# Designing an antibody Fv against a DUF2147 protein

The target was a DUF2147 domain-containing protein from Bacteroidota. Its binding site spanned several strands and adjoining loops, mixing charged, small polar and hydrophobic residues.

Target sequence: MKKVYLTLILLTITISNVVAQNTPSDKIVGLWMSQEKDGKIEIYKSNNKYFGKLIWGKTMYEADGVTSKKDDKNKDKNLRSRKLKDLIILTDFVYRDGVWDDGEIYDAYSGKTYSCTMKLTNGKLNIRGYIGISLLGRTAIWEKVK

Starting antibody Fv: VH: QVQLQESGPGLVKPSETLSLTCTVSGFSVADSTGHWVRQAPGKGLEWLGVIFKKGKTAYNTPFTSRLTISVDTSKNQFSLKLSSVTAADTAVYYCARAIDFVIRHWGQGTLVTVSS VL: EIVLTQSPDFQSVTPKEKVTITCRASQSVNKYLHWYQQKPDQSPKLLIKHASELQSGIPSRFSGSGSGTDFTLTINSLEAEDAATYYCQQTYIVLNTFGQGTKLEIK

The predicted pose of the binder on its target:
């Protein structure tokens, strides 16, 4: 008796959650691995905007393999002591017309922030930022991690 | 519906500052990328510059010393100022909105004539 | 700066014919090349983005191809309302540039 009622309640909750998660803009939420297998990011939603944090990077650790490197190239000296692990590197993206647009990407290697867009093509996440006059724009391809 | 409309003086004297506003509806300038493009009579399109959200700008090389692009979020407007104008600055001026770095929506354009 | 050179500058064309306009970039712009149509006394209109992506509401007789440095806009079976000036634009770098334009007139 109690077991059957609990199962029905869980099914109802599960059905409601599935309907709420069919929003096309939320398809990018989750874990993503770079195609080169040298970085992992987590994309999340906050206040109808999308953000991404650095979960793992091939060069993220010091020589000991366990100590996270610092954000030591940051233009703001007060931010230089923060760890690269869990650093928010994708900020303020807004979904419109099939694109996560008008966001920014922070490149901790150069300490520079670029205007950025994200787009899904065949289940792969394409992240493209503007590079300044002396640099070429790049598109990074990311694959969903389960 | 997205709309952009340029406004400002149609006649500007040489050596003065050309000043235009772009009033927009259907989107917020606070969350958008705005461009300015001009077209001299009988000539092609000339990209002037862009403003990203948070106020970062980039200008076409010939204009870096004379051009200012700005945003007023309280009025939902982009603005353009071009100082020290000459007759060569006579053109139709367009504001525009980009999506995915591509200009998708154009204003109607406004003719500015630089003449004594 | 990335210079875009269009060819031809001007072409007089007959309705129903196939028209090809080229855009050559001074360095690679990958796929970040876009095509606009501008009719007299009108604002430009986006036709094709990212070399080949036809925009909603644009007739299927328009197509784009290319990548890197060489790009083509094709109009299959030209119609009278296609008389206009066509511009390519690159957005590969933040310093955007337009081609000089190609004017099509109807014979």
């Amino acid at each position: 008796m109690k077991k059957v009622y609990l199962t029905l309640i869980l099914l109802t909750i599960t059905i409601s959650n599935v309907v709420a998660q069919n929003t096309p803009s939320d398809k990018i939420v989750g874990l993503w691995m770079s195609q080169e297998k040298d970085g992992k990011i987590e994309i999340y939603k906050s206040n109808n905007k999308y953000f991404g944090k650095l979960i793992w990077g091939k060069t993220m650790y010091e020589a000991d393999g366990v100590t996270s490197k610092k954000d030591d190239k940051n233009k703001d000296k007060n931010l230089r002591s923060r760890k690269l692990k869990d650093l928010i590197i994708l900020t303020d993206f807004v979904y419109r017309d099939g694109v996560w647009d008008d966001g920014e990407i922070y490149d901790a290697y150069s300490g520079k922030t670029y205007s950025c867009t994200m787009k899904l093509t065949n289940g792969k996440l394409n992240i493209r930022g503007y590079i300044g006059i002396s640099l070429l724009g790049r598109t990074a391809i990311w694959e969903k991690v389960k | 519906q997205v709309q952009l409309q340029e406004s400002g003086p149609g006649l500007v004297k040489p050596s003065e500052t050309l000043s235009l506003t772009c009033t927009v509806s259907g989107f917020s300038v606070a969350d958008s990328t705005g461009h300015w493009v001009r077209q001299a009579p009988g000539k092609g399109l000339e990209w002037l510059g862009v403003i990203f959200k948070k106020g970062k700008t980039a200008y076409n090389t010939p204009f870096t010393s004379r051009l200012t692009i700005s945003v007023d979020t309280s009025k939902n407007q982009f603005s353009l100022k071009l100082s020290s104008v000459t007759a060569a600055d006579t053109a139709v001026y367009y504001c525009a909105r980009a999506i995915d770095f591509v200009i998708r929506h154009w204003g109607q354009g406004t003719l500015v004539t630089v003449s004594s | 700066e990335i210079v875009l050179t269009q060819s031809p500058d001007f072409q007089s064309v007959t309705p129903k014919e196939k028209v090809t306009i080229t855009c050559r970039a001074s360095q690679s712009v990958n796929k970040y090349l876009h095509w606009y149509q501008q009719k007299p006394d009108q604002s430009p209109k986006l036709l094709i983005k990212h070399a080949s992506e036809l925009q909603s509401g644009i007739p299927s007789r328009f197509s784009g191809s290319g990548s890197g440095t060489d790009f083509t806009l094709t109009i299959n079976s030209l119609e009278a309302e296609d008389a206009a000036t066509y511009y390519c634009q690159q957005t590969y770098i933040v310093l955007n540039t337009f081609g000089q334009g190609t004017k099509l007139e109807i014979k």

All structures and outcomes here were computed, so each verdict reflects a predicted interface and not a measured affinity. Each trial changed the best design so far, called the parent, and was compared with it. Heavy and light chain residues carry the prefixes H: and L:, while target residues have none. Numbering is sequential along each chain and follows no antibody scheme.

## CDR-H3 and the target's strands

Trial 1 made H:F101G in CDR-H3, and predicted binding was greatly reduced. The phenylalanine had rested against S115, C116, T117, R128 and Y130, whereas the variant could not be placed reliably on the target. Glycine has no side chain and loosens the backbone, so the change probably emptied a well-filled part of the interface.

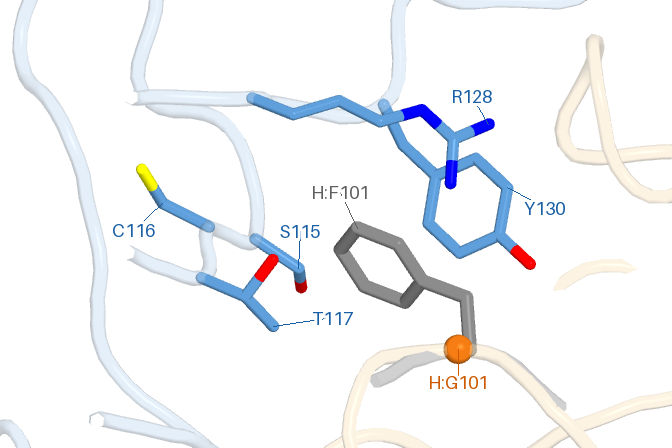
H:F101G overlaid on the parent's pose near S115, C116, T117, R128 and Y130, with the old side chain gray, the new residue orange and target residues blue. Only one of the repeated predictions is pictured each time, with dashes for its possible hydrogen bonds; a bond that most other predictions lack is treated as absent in the text.

In trial 2, the neighboring change H:D100Q sent computed binding far down. The aspartate had touched V99 and hydrogen-bonded to T117, while its backbone bonded to D101. No dependable pose emerged with glutamine, whose longer side chain may have been hard to accommodate so close to the strands.

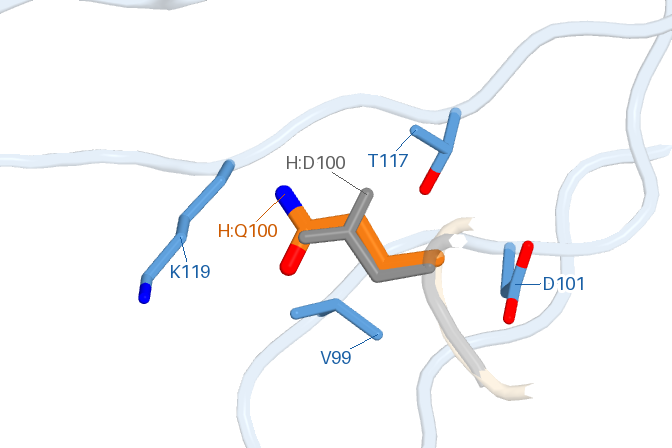
H:D100Q beside target residues V99, D101, T117 and K119.

## The surrounding loops

Trial 3 combined H:F52Y + L:Y92M + L:I93M and was predicted to impair binding severely. In CDR-H2, H:F52 had lain against S115 and Y130. In CDR-L3, both replaced residues had contacted L136, and the L:Y92 backbone had bonded to R128. An added hydroxyl or two flexible methionines could have disturbed this packing, but the variant's placement was uncertain and the effects could not be separated.

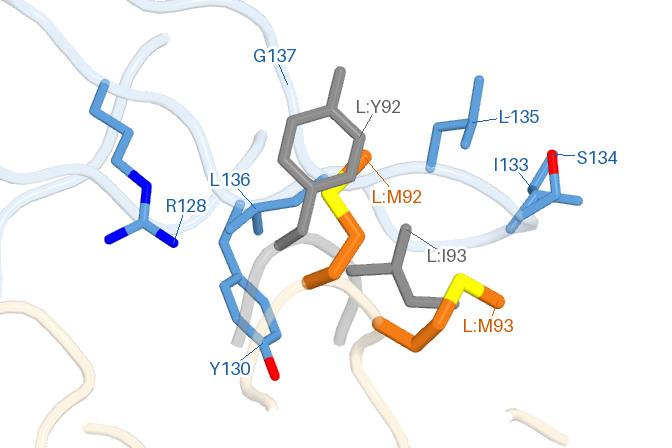
L:Y92M + L:I93M near R128, Y130 and the target stretch from I133 to G137.

Predicted binding was weaker after trial 4, which made H:D31E in CDR-H1. The aspartate had formed a salt bridge with K49 and used its backbone to hydrogen-bond to R96. The glutamate's contacts could not be established. Since the charge was preserved, the extra length and flexibility were the likelier problem.

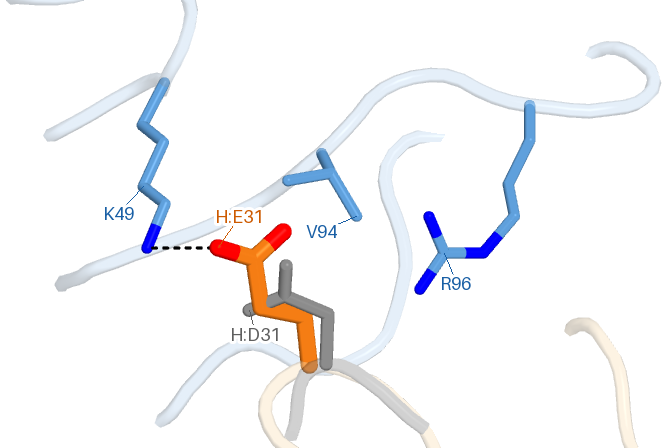
H:D31E alongside target residues K49, V94 and R96.

With H:D31N + L:Y92F in trial 5, computed binding fell sharply. Neutral asparagine could not keep the salt bridge to K49, while phenylalanine retained the ring that had met L136 but lacked its hydroxyl. Losing the charge was a plausible cause, although two simultaneous changes and no trustworthy pose left the question open.

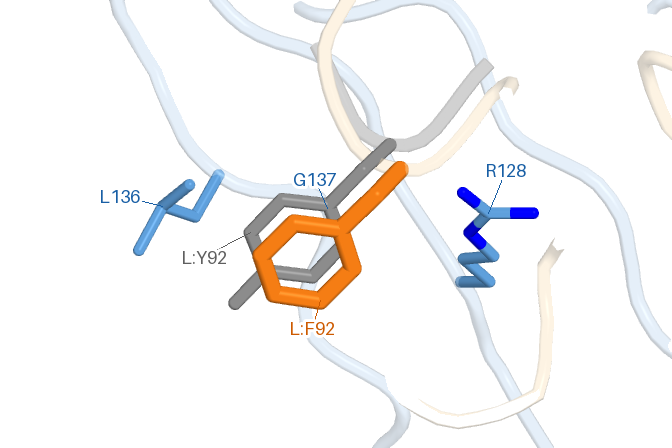
L:Y92F with target residues R128, L136 and G137.

Trial 6, L:E53I in CDR-L2, was predicted to be very harmful. The glutamate had made a salt bridge with K119, and the variant found no well-defined position on the target. Isoleucine offers a lysine neither an opposite charge nor a side-chain hydrogen bond, which suggested that this pairing mattered.

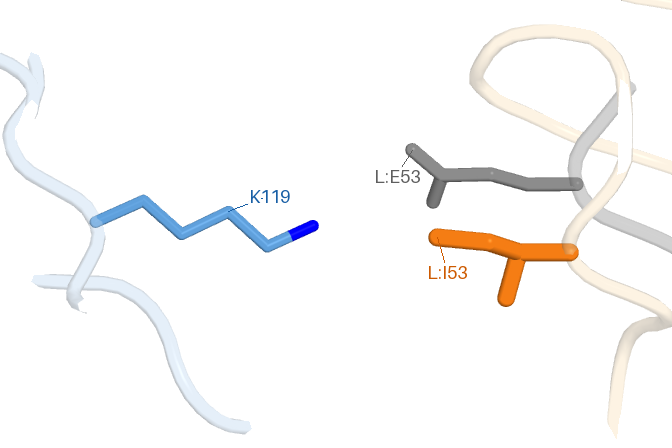
L:E53I opposite target residue K119.

Trial 7 paired H:I99K + L:Y92H, and predicted binding was much weaker. H:I99 in CDR-H3 had only grazed D97 and D101, while L:Y92 had engaged R128 and L136. A lysine near two aspartates might look attractive, but charged groups must meet closely to repay the cost of shedding water. No reliable complex was available to show which change was responsible.

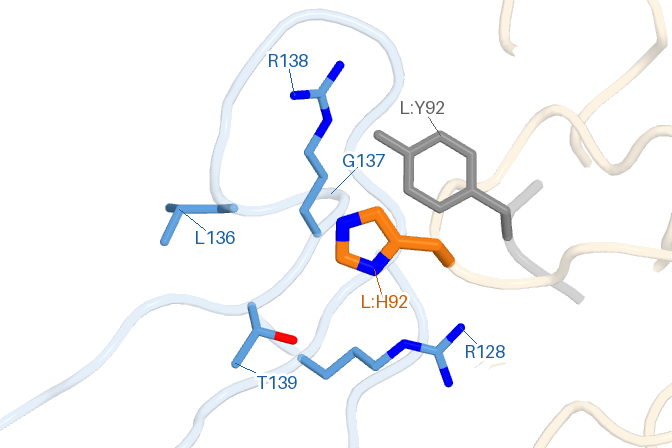
L:Y92H near R128, L136, G137, R138 and T139.

## Contacts around D101 and Y130

In trial 8, H:D100G + L:I93S improved predicted binding and became the parent. H:G100 gave up the contacts with V99 and T117 but kept the backbone bond to D101. L:S93 only brushed Y130 and L136, where isoleucine had packed against L136. Elsewhere, H:I99 settled against D97 and the L:T91 backbone gained a bond to Y130, while H:K54 lost its salt bridge to D92. Smaller residues may have let the loops seat more closely, though neither change was tested alone.

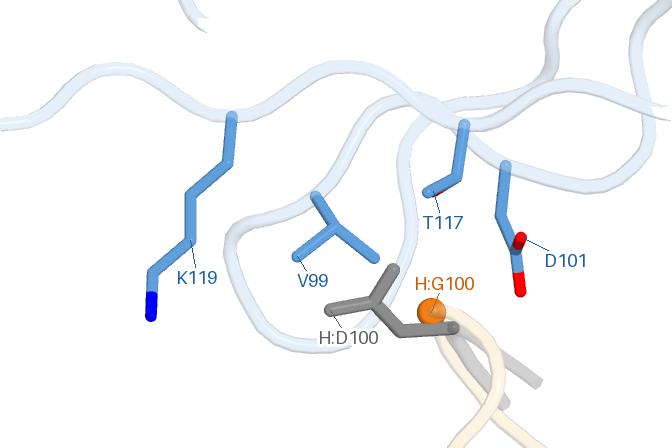
H:D100G beside V99, D101, T117 and K119.

Computed binding went down in trial 9 with L:V94F in CDR-L3. The parent's valine had contacted Y130. Phenylalanine kept that contact, reached S134 and L135, and bonded to Y130 through its backbone, while H:R104 gained a salt bridge with D97. However, hydrogen bonds from H:D31 to R96 and from H:K53 to the D92 backbone disappeared. The larger ring may have shifted the Fv at the heavy chain's expense, but the contacts did not clearly explain the result.

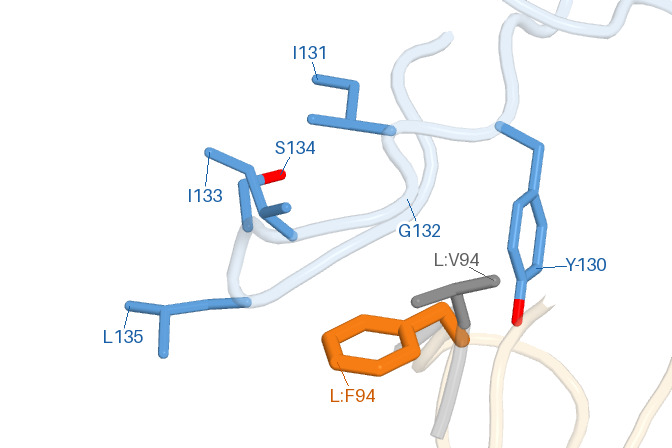
L:V94F along the target segment from Y130 to L135.

Trial 10 introduced H:F52Y + H:K56E in CDR-H2 and greatly reduced predicted binding. H:F52 had packed against S115 and Y130, and H:K56 had hydrogen-bonded to the T113 backbone. Their replacements could not be located with confidence. Glutamate cannot donate a hydrogen bond as lysine does, but H:F52Y had also featured in trial 3, so either change could have been at fault.

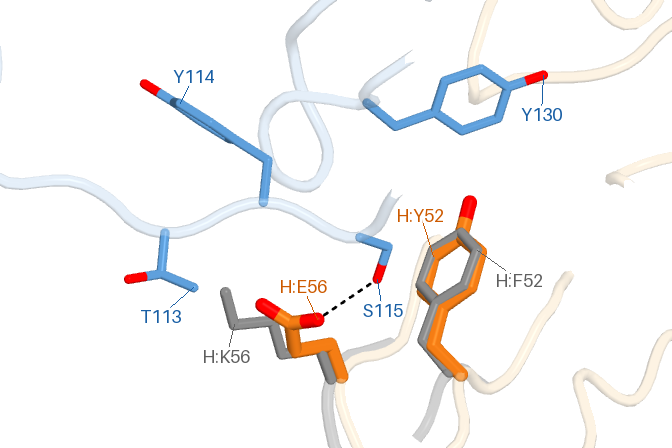
H:F52Y + H:K56E near T113, Y114, S115 and Y130.

## The surface around R128

Trial 11, L:Y32E in CDR-L1, was predicted to be helpful and was carried forward. Tyrosine had leaned on R128 and hydrogen-bonded to T139. Glutamate lost the T139 bond but stayed against R128 and formed a salt bridge with it. Matching the arginine's positive charge was the likely source of the gain.

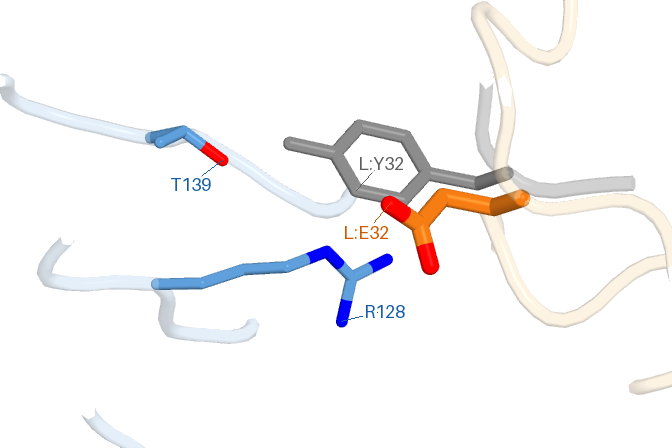
L:Y32E with target residues R128 and T139.

Trial 12 brought together H:F101Y + L:T91N + L:Y92H, and predicted binding was stronger, making this the new parent. H:Y101 occupied much the same patch as phenylalanine, also reached G129, and added hydrogen bonds to the S115 side chain and the backbones of S115 and C116. L:N91 preserved its backbone bonds to R128 and Y130, and L:H92 kept the parent's L136 packing and main-chain bond with G137.

Elsewhere, L:H50 gained a hydrogen bond to K119 and L:L95 met L135, while L:E32 lost its salt bridge and H:K53 stopped packing against D102. A hydroxyl finding polar partners was an appealing explanation, but no variant isolated it. The presence of L:Y92H also showed that a change from an unsuccessful combination, as in trial 7, could be acceptable in another setting.

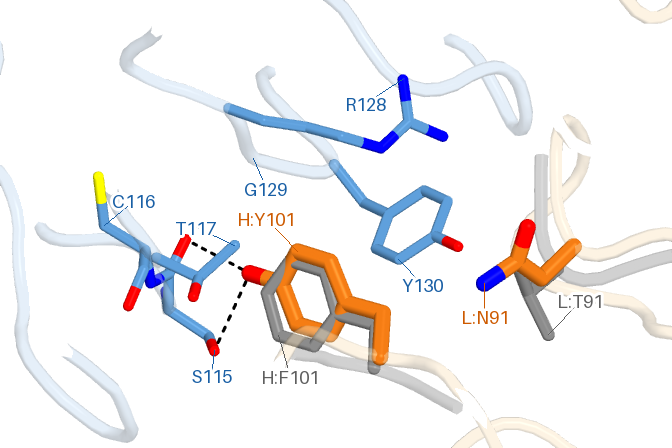
H:F101Y + L:T91N against S115, C116, T117, R128, G129 and Y130.

## K119 and the backbone contacts

Trial 13 placed L:H50D in CDR-L2, and computed binding dropped steeply. Histidine had hydrogen-bonded to K119, whereas aspartate yielded no convincing pose. Although its charge complemented the lysine, it may have been too short to keep the bond, or been repelled by L:E53, which already paired with K119.

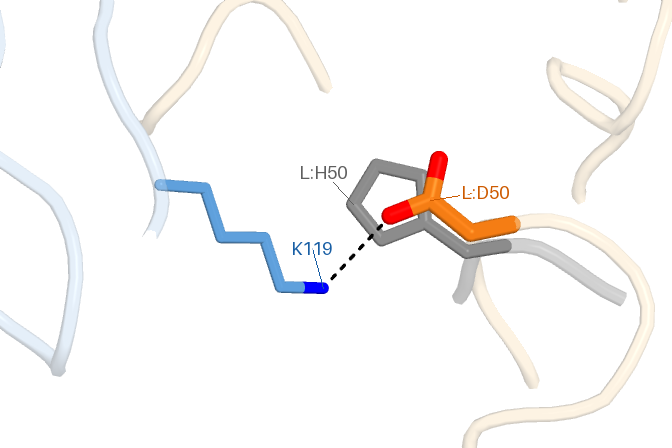
L:H50D next to target residue K119.

H:G100N + L:E53R, in trial 14, was predicted to impair binding heavily. The parent had linked the H:G100 backbone to D101 and L:E53 to K119, but the variant's contacts were unresolved. Arginine would face a like charge, and asparagine would restore bulk where space may have been limited. Either could have contributed.

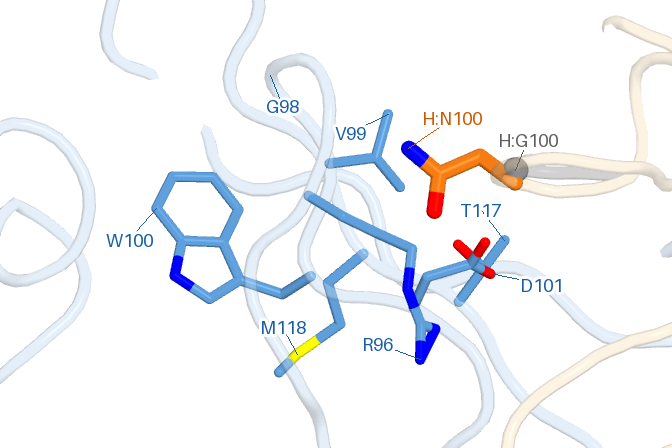
H:G100N overlaid on the parent's pose near R96, V99, W100, D101 and T117.

In trial 15, H:K54G + L:E53R + L:N91G left predicted binding far weaker. The changes removed the side chains that formed salt bridges with E104 and K119, and put a flexible glycine where the CDR-L3 backbone had bonded to R128 and Y130. With no credible pose, blame could not be divided, although the result agreed with the earlier replacements of L:E53.

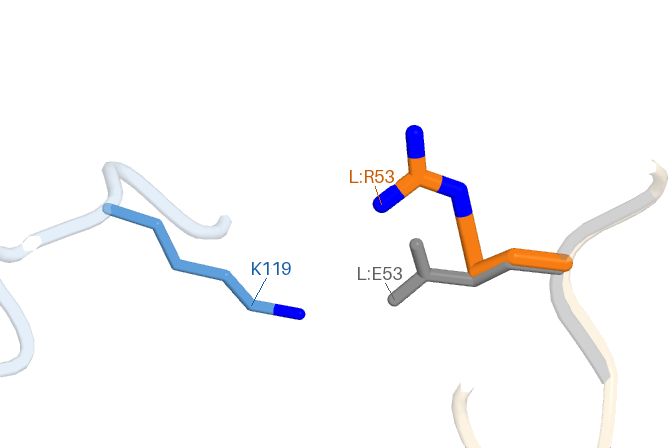
L:E53R overlaid on the parent's pose beside K119.

Trial 16 made L:N91F + L:S93I in CDR-L3 and was predicted to be highly harmful. L:N91 had held R128 and Y130 through its backbone, while L:S93 had only skimmed Y130, L135 and L136. The variant could not be positioned reliably. Isoleucine had been accommodated in the starting design, so crowding by the new ring was a reasonable suspicion, though unproven.

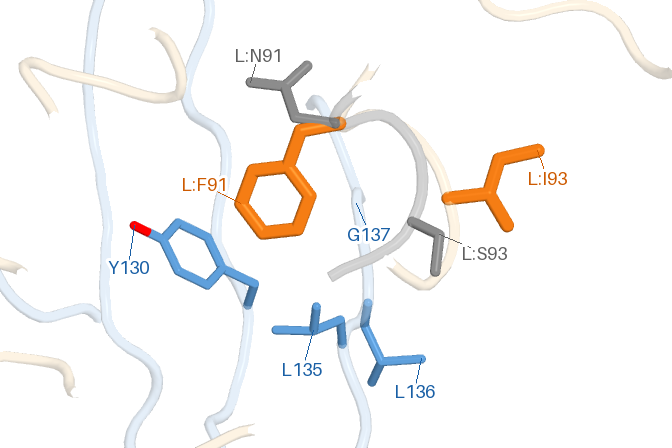
L:N91F + L:S93I near Y130, L135, L136 and G137.

## The whole interface

The best design came from trial 12 and carried H:D100G + H:F101Y + L:Y32E + L:T91N + L:Y92H + L:I93S. Its predicted binding was much stronger than that of the starting Fv, and its interface was modelled with confidence.

Final sequence: VH: QVQLQESGPGLVKPSETLSLTCTVSGFSVADSTGHWVRQAPGKGLEWLGVIFKKGKTAYNTPFTSRLTISVDTSKNQFSLKLSSVTAADTAVYYCARAIGYVIRHWGQGTLVTVSS VL: EIVLTQSPDFQSVTPKEKVTITCRASQSVNKELHWYQQKPDQSPKLLIKHASELQSGIPSRFSGSGSGTDFTLTINSLEAEDAATYYCQQNHSVLNTFGQGTKLEIK

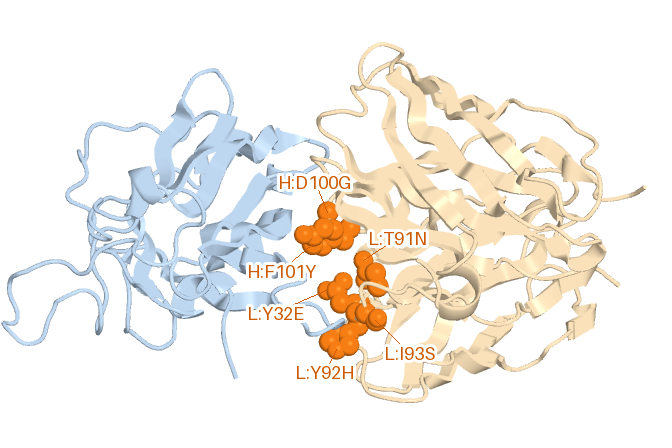
The final complex, with the target pale blue, the binder pale orange and side chains that differ from the start shown as orange spheres.

For this target, the predictions favored an aromatic residue at H:101, covering S115 to T117 and R128 to Y130, with tyrosine also supplying hydrogen bonds. H:F52 and H:I99 added packing, as did L:H92, L:V94 and L:L95 around L135 and L136. Positions H:100 and L:91 made their contacts through the backbone, and small residues at H:100 and L:93 were favored as a pair.

Around that core, the predictions favored well-placed polar partners: glutamate at L:53 and histidine at L:50 for K119, glutamate at L:32 beside R128, and aspartate at H:31 near R96. Lysine at H:54 remained paired with E104. They argued against stripping the ring from H:101, giving up the acid at L:53, adding another at L:50, or introducing bulk at H:100, L:94 and possibly L:91. An opposite charge or a larger contact surface appeared to help only when it fitted the surrounding interface.